# A minibinder for the Obg domain, substitution by substitution

Our target is the Obg domain of the GTPase Obg from Acetivibrio thermocellus. The site consists mostly of loops, with a glycine-rich, polar stretch beside a stretch carrying prolines and a phenylalanine.

Here is the target: MFVDRARIYIKAGDGGDGAISFHREKYISKGGPDGGDGGKGGDVIFVVDEGLRTLQDFRYKTRYRAEDGQNGGSSNCSGRSGEDLIIKVPPGTLVKDEQTGRILADLVKPGKKVVIAKGGKGGAGNQHFATPTRQVPSFAKPGEPGEELWVILELKLL

And here is our starting binder, 70 residues long: MKKFKVKIESYIEDGELFVVLKNKKRGTPLLIFEGKDKKDILEKVKEFKKSKDGKDYNKHFLEEFEKYIQ

Structure prediction before any mutation:
């Protein structure tokens, strides 16, 4: 029995920041808050591809990053979410957290997919922080970082 | 991970002092206060810190903001 093994770094996308913006109308010095939310960062997703037989490609490319979410805009415009990153693996691939040794996924069935690193939440724009006593909030929340880790991929070869 | 680097700047517009905290990586403004002078801005920051949203806001950002104004 042969075991194919690879070590890769994965980083989910960071969330985009919320925006600080105000609706401005003629003859009004400052309108209500209209800063939109940041988009979610993309997830890192492992998918079983029955056309793959080995972990060979992971020896040449060892760093994988999903797309960050975009920042929020004016006029309540939300930032676009980052694109998920799909990593294809052979059937029977085991995914382990390198630091803890914990098994994160056992990818047996063709077409099975598992989120291994979650993208960061987008930050809230200032549109969400108006209150009856605070009509013009001048703050927004940053996007959250995406998850990142080193993983060990293991595949038994018969 | 909730820590990241910030940049703080100030400028004067229409006779008002503005102090802006930005996400250093993205350049996005995250906190803006305006006032007549530093003393006025510090009072506004203290009032914000007492509010519900201020208590839930990133303490590192608020500390860096106050240090800059000091």
């Amino acid at each position: 029995m042969f075991v194919d093994r690879a070590r890769i770094y994965i980083k989910a996308g960071d969330g985009g920041d919320g925006a600080i913006s105000f609706h401005r109308e003629k003859y009004i010095s400052k309108g209500g808050p209209d800063g939109g939310d940041g988009g979610k960062g993309g997830d890192v997703i492992f998918v079983v591809d029955e056309g793959l037989r080995t972990l060979q490609d992971f020896r040449y490319k060892t760093r994988y990053r999903a797309e960050d979410g975009q920042n929020g805009g004016s006029s309540n415009c939300s930032g676009r979410s980052g694109e998920d990153l799909i990593i294809k693996v052979p059937p029977g691939t085991l995914v382990k957290d390198e630091q803890t040794g914990r098994i994160l996924a056992d990818l047996v069935k063709p077409g099975k997919k598992v989120v291994i690193a979650k993208g960061g939440k987008g930050g809230a724009g200032n549109q969400h922080f108006a209150t009856p006593t605070r009509q013009v909030p001048s703050f927004a929340k940053p996007g959250e970082p995406g998850e990142e880790l080193w993983v060990i991929l293991e595949l038994k070869l018969l | 991970m909730k820590k990241f680097k910030v940049k703080i700047e100030s400028y004067i517009e229409d006779g008002e002092l503005f102090v802006v905290l930005k996400n250093k990586k993205r350049g996005t403004p995250l906190l803006i206060f305006e006032g007549k002078d530093k003393k006025d801005i510090l009072e506004k920051v203290k009032e914000f810190k007492k509010s519900k949203d201020g208590k839930d806001y990133n303490k590192h950002f608020l500390e860096e903001f106050e240090k800059y104004i000091q």

Every structure here is computed, and everything we say about binding is inferred from those structures, with nothing measured.

At the start, the binder's third strand makes backbone hydrogen bonds with target S138 and A140. The loop before it faces target D17, D68 and N71, while the helices reach target F139, K141 and P142. Each mutant is made from, and compared with, the best binder so far, which we call the template. Substituted positions always belong to the binder.

## T to Q at position 28, L to S at position 31

In the binder's loop, T28 hydrogen-bonds to target D17 and N71, while L31, on the third strand, rests against target F139. With both replaced, computed binding goes down.

Q28 keeps the bond to target N71 and reaches G18 and A19, but lets go of D17. S31 only grazes the target, and binder R26 loses its salt bridge and hydrogen bonds. Either the rearranged loop or the lost nonpolar packing could be responsible.

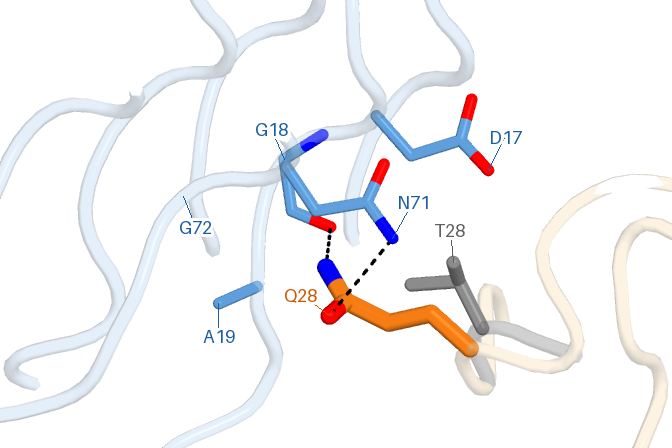
T to Q at position 28, with the old side chain gray, the new one orange, and target D17, G18, A19 and N71 blue. Throughout, dashed lines are the polar contacts of just the one model drawn; only those that persist from model to model count as bonds in the text.

## F to R at position 48, F to I at position 61

These phenylalanines sit on the first and third helices, F48 against target F139 and F61 against target P142. Predicted affinity decreases sharply.

The binder can no longer be placed reliably, so we have no new contacts to read. Losing aromatic packing is a plausible cause, though we cannot divide the blame.

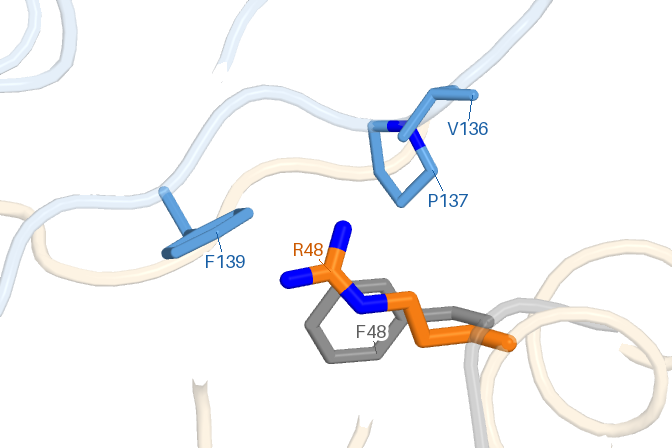
F to R at position 48, with target V136, P137 and F139.

## E to L at position 34

On the third strand, E34 forms a salt bridge with target K30. With leucine there, computed binding stays about level.

L34 lies against target V136, binder F48 gains target P137, and binder K25 loses its salt bridge to target D68. Gains and losses may cancel, or may all be minor. We keep the template.

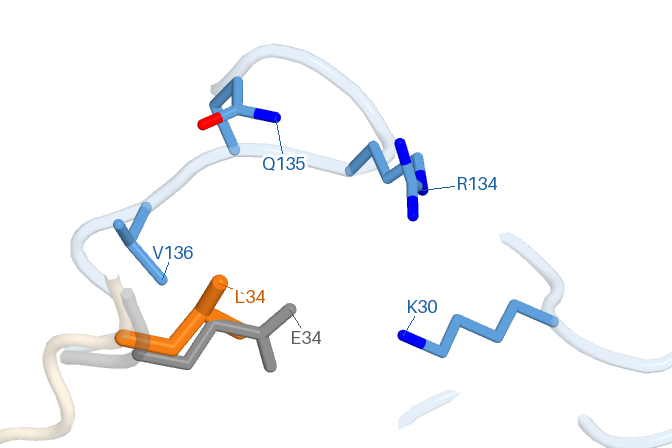
E to L at position 34, with target K30 and V136.

## L to I at position 30, Y to R at position 57

The strand residue L30 touches target D17 and P142. Y57, in a loop between helices, leans on target F139 and hydrogen-bonds to the backbone of target A140. This pair is predicted to impair binding.

I30 keeps its backbone pairing but loses target D17, and binder F61 leaves target P142. R57 gives up the hydrogen bond and brings a positive charge close to target K141. Looser packing and repulsion may both contribute.

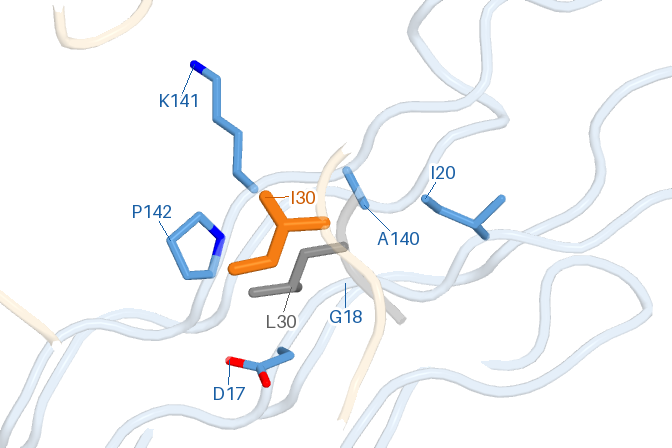
L to I at position 30, with target D17, A140 and P142.

## L to K at position 30

Now we change L30 alone, whose side chain meets target D17 and P142 while its backbone pairs with target A140. Predicted affinity decreases.

No dependable binding arrangement emerges. You might expect lysine to pair with the aspartate, but this spot probably needs a nonpolar side chain against the proline.

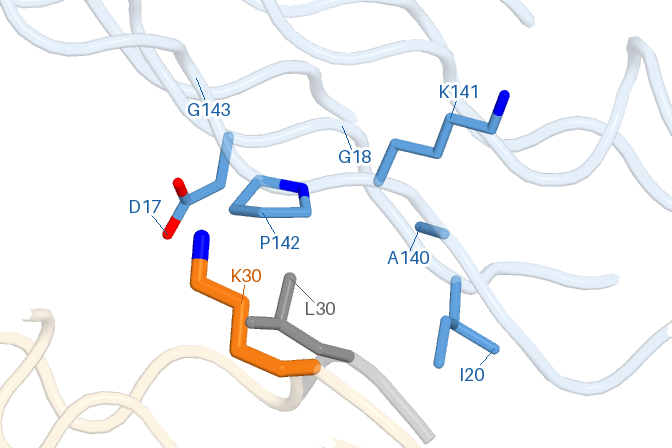
L to K at position 30, laid onto the template's pose, with target D17, A140 and P142.

## E to D at position 34

Here we keep the charge of E34, the partner of target K30, and shorten its side chain. Computed binding is essentially unchanged.

D34 makes no lasting contact with the target. Since both leucine and aspartate drop the salt bridge without clear cost, it probably contributes little. The template keeps E34.

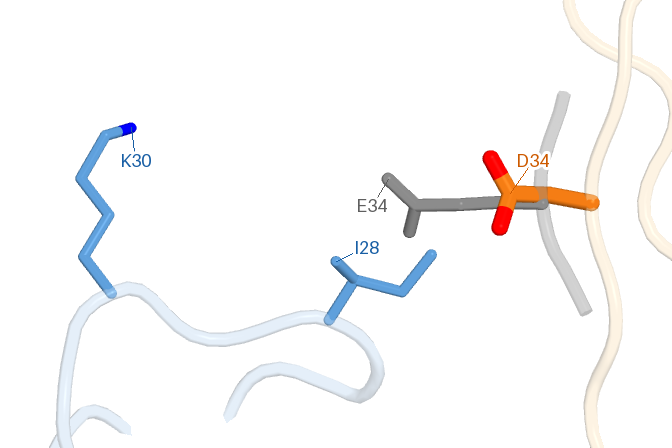
E to D at position 34, with target I28 and K30.

## T to Y at position 28

We return to T28 and its hydrogen bonds with target D17 and N71. Tyrosine is predicted to impair binding.

Y28 rests against target N71 but makes neither bond. Its hydroxyl sits at the far end of a ring, probably too far out to serve the same partners.

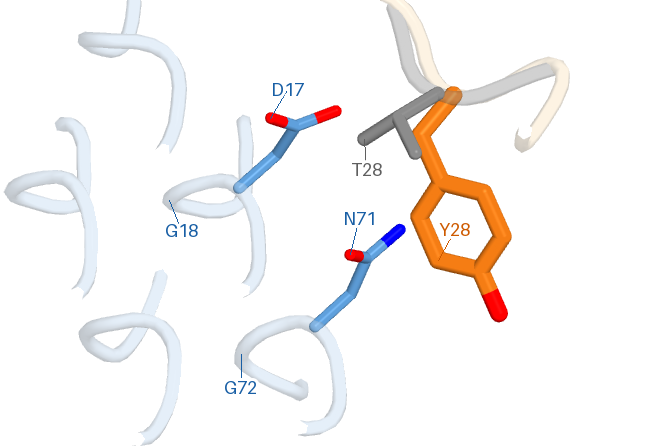
T to Y at position 28, with target D17 and N71.

## L to V at position 30, L to Y at position 31

Of these strand neighbours, L30 touches target D17 and P142, and L31 touches target F139. Computed binding goes down for this mutant.

Y31 still meets target F139, and binder R26 gains a hydrogen bond to the backbone of target G15. V30, however, loses target D17, as isoleucine does. Branching next to the backbone may fit poorly here, although the tyrosine could also be at fault.

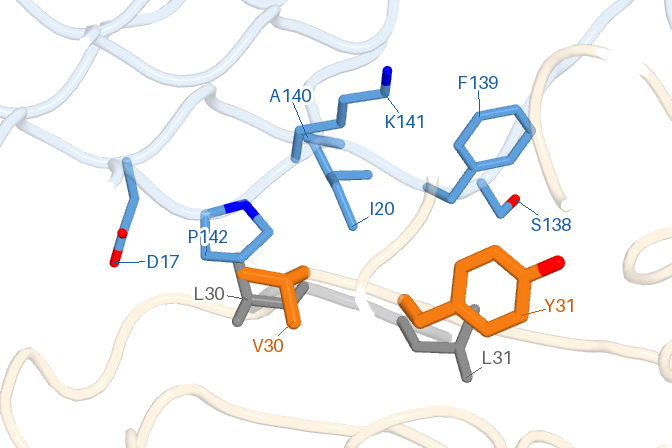
L to V at position 30 and L to Y at position 31, with target D17, F139 and P142.

## F to I at position 4, T to N at position 28

F4, in a loop near the binder's N terminus, touches target P142, and T28 bonds to target D17 and N71. Predicted affinity increases greatly, and this mutant becomes the template.

I4 and N28 keep the same partners, and binder N23 loses some packing against target D17, so the contacts do not explain the gain. Perhaps the asparagine amide offers better hydrogen-bond geometry, but we cannot credit either substitution alone. Both carry forward.

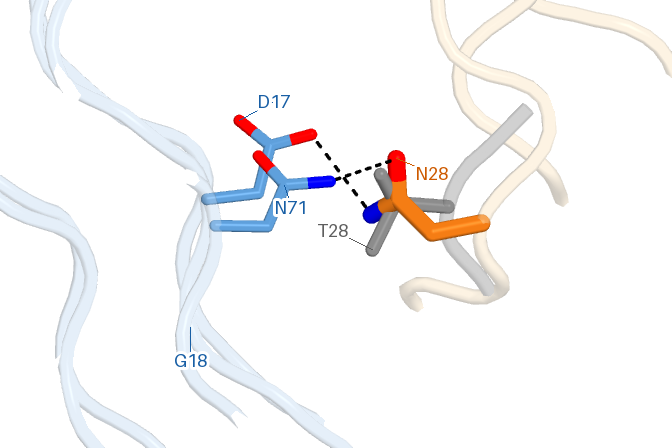
T to N at position 28, with target D17, G18 and N71.

## L to F at position 31

In this template, L31 only brushes target I20, S138 and F139. With phenylalanine, computed binding goes down steeply.

F31 settles against target P137 and F139, which looks helpful and leaves the drop unexplained. One possibility is that a rigid ring here strains the neighbouring backbone pairing.

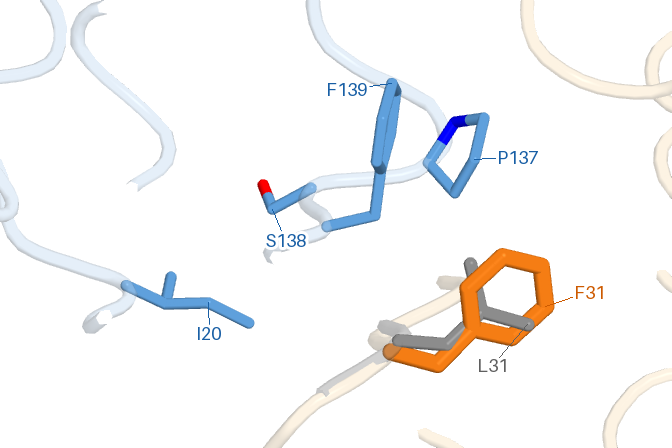
L to F at position 31, with target I20, P137, S138 and F139.

## D to V at position 53

On the second helix, D53 forms a salt bridge with target R134 and also touches target F139. Predicted affinity hardly moves.

V53 retains only the contact with target F139, suggesting another dispensable salt bridge. The template stays as it is.

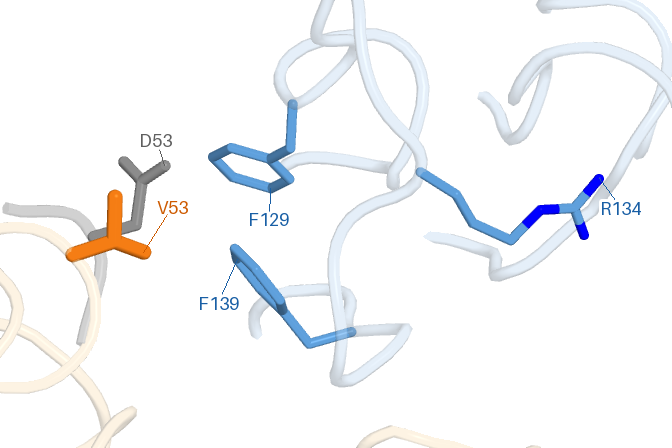
D to V at position 53, with target F129, R134 and F139.

## Y to V at position 57

Y57 now lies against target F139 and K141 and bonds to the backbone of target A140. The substitution is predicted to impair binding.

V57 reaches only target F139. Valine is short and has no hydroxyl, so the loss likely reflects the missing bond and reduced packing.

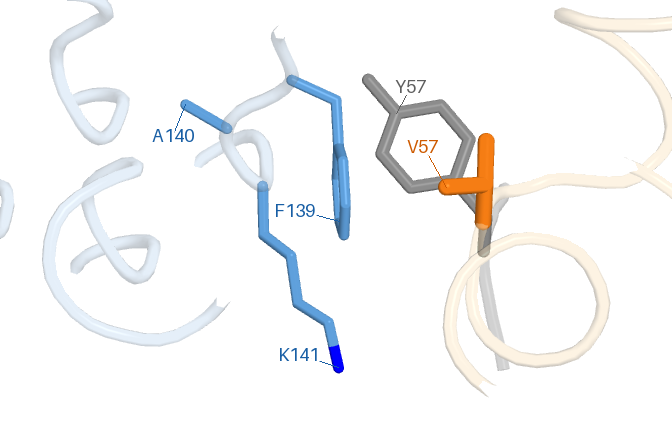
Y to V at position 57, with target F139, A140 and K141.

## K to E at position 39, Y to R at position 57

K39, on the first helix, has no stable partner on the target, whereas Y57 engages target F139, A140 and K141. Together the substitutions send computed binding down.

E39 also stays clear of the target. R57 loses target F139 and A140 and sits by the like-charged K141, although binder L31 picks up target F139. Arginine is the likelier cause, but it is not tested alone.

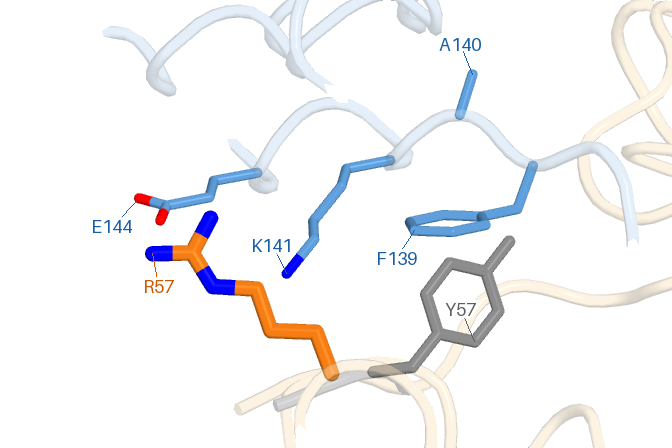
Y to R at position 57, with target F139, A140 and K141.

## N to I at position 23, F to D at position 61

From the second strand, N23 hydrogen-bonds to target D17, while F61 covers target P142. We see a large decrease in predicted affinity.

The binder's placement becomes uncertain. Isoleucine cannot make that side-chain bond, and aspartate offers a charge where a ring meets proline, so either could be costly.

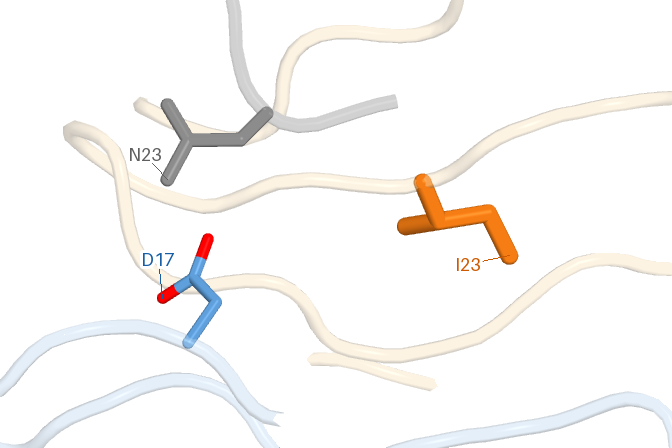
N to I at position 23, laid onto the template's pose, with target D17.

## Y to H at position 57

Next, a smaller polar ring replaces Y57, the partner of target F139, A140 and K141. Computed binding goes down.

Like valine, H57 keeps only target F139. A ring alone seems insufficient, presumably because reaching the target backbone takes tyrosine's length and hydroxyl.

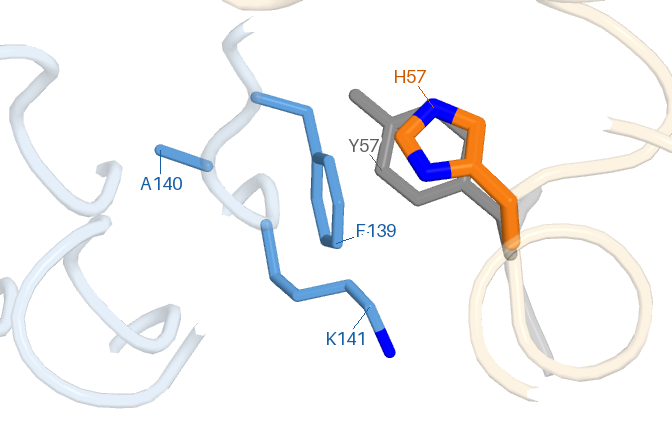
Y to H at position 57, with target F139, A140 and K141.

## L to V at position 31, F to V at position 61

L31 skims target I20, S138 and F139, and F61 rests on target P142. With valine at both positions, predicted affinity decreases.

V31 meets target P137 and F139, and binder K2 reaches target P145, but V61 falls out of contact. Every mutant that removes F61 fares poorly, which suggests the ring matters, though each carries a second substitution.

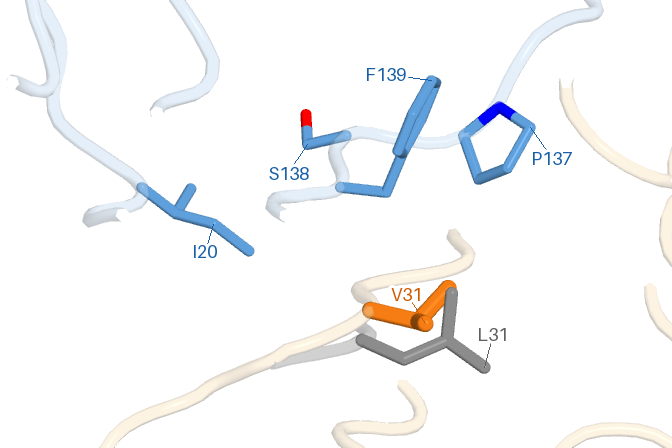
L to V at position 31, with target I20, P137, S138 and F139.

## N to H at position 28

N28 hydrogen-bonds to target D17 and N71. Histidine in its place is predicted to impair binding.

H28 still touches both, along with target A19, but bonds instead to the backbone of target G18. Elsewhere, binder K25 gains a salt bridge to target D14, N23 regains packing against target D17, and Y57 leaves target K141. The original hydrogen bonds appear hard to replace.

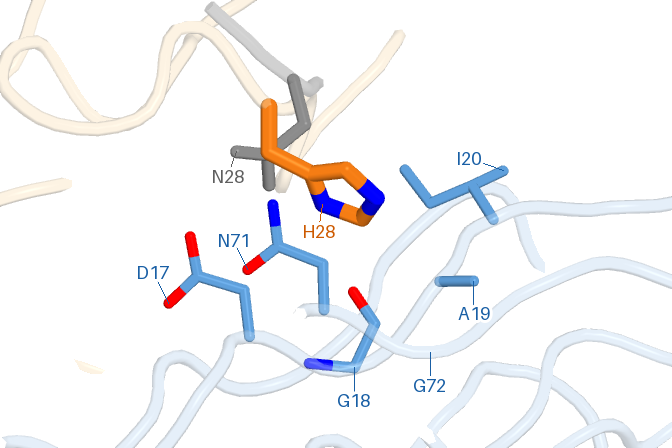
N to H at position 28, with target D17, G18, A19 and N71.

## N to T at position 28, F to M at position 65

We restore threonine in place of N28, the partner of target D17 and N71, and replace F65, a third-helix residue with no persistent target contact. Computed binding goes down.

T28 makes the same bonds, M65 stays off the target, and binder N23, K25 and Y57 shift as in the previous mutant. This fits a preference for asparagine, but methionine might also disturb the binder's own packing.

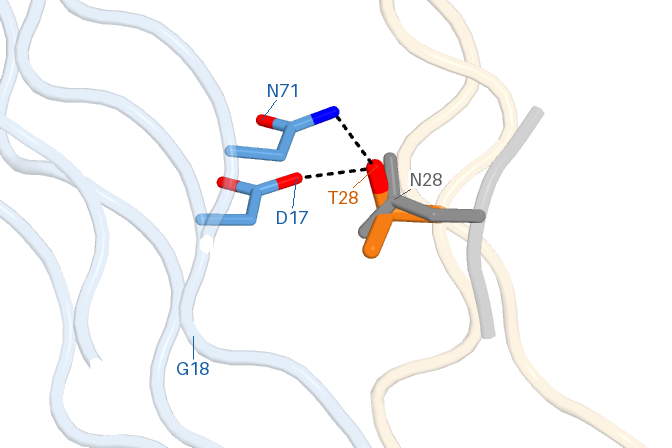
N to T at position 28, with target D17, G18 and N71.

## F to W at position 48

On the first helix, F48 touches target F139. With tryptophan, predicted affinity increases, and we have a new template.

W48 spans target P137 as well as F139. Its larger ring system probably covers this nonpolar patch more fully.

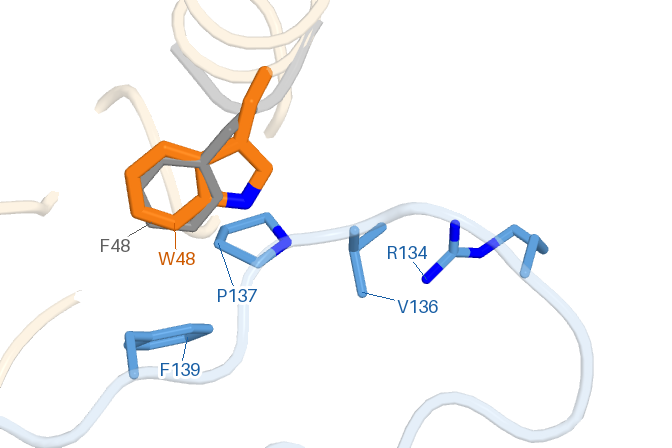
F to W at position 48, with target V136, P137 and F139.

## What this target wants from a binder

The best design overall combines F to I at position 4, T to N at position 28 and F to W at position 48. Its predicted binding is far better than that of the start.

Here is its sequence: MKKIKVKIESYIEDGELFVVLKNKKRGNPLLIFEGKDKKDILEKVKEWKKSKDGKDYNKHFLEEFEKYIQ

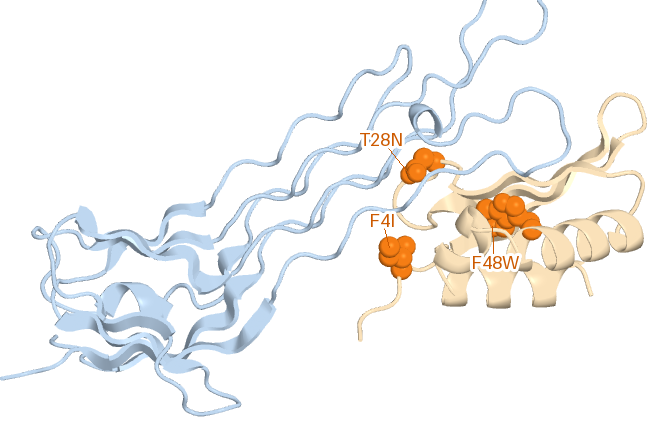
The final complex, with the target pale blue, the binder pale orange, and the substituted I4, N28 and W48 as orange spheres.

The predictions favor a binder strand whose L30 and I32 pair with the backbone of target A140 and S138. Leucine is the best-supported choice at positions 30 and 31. Avoid lysine at 30 and, especially, phenylalanine at 31.

Facing target D17 and N71, they favor a compact side chain at position 28 that hydrogen-bonds to both. Asparagine does best, in the company of I4, with binder N23 and R26 adding bonds nearby. Bulkier residues at 28 lose the bond to target D17.

Around the target's nonpolar loop, they favor well-placed aromatic rings: W48 over target P137 and F139, Y57 on target F139 with its bond to A140, and probably F61 on target P142. Avoid shortening position 57 or giving it a positive charge beside target K141. By contrast, the salt bridges from positions 34 and 53 can each be given up with little change in computed binding.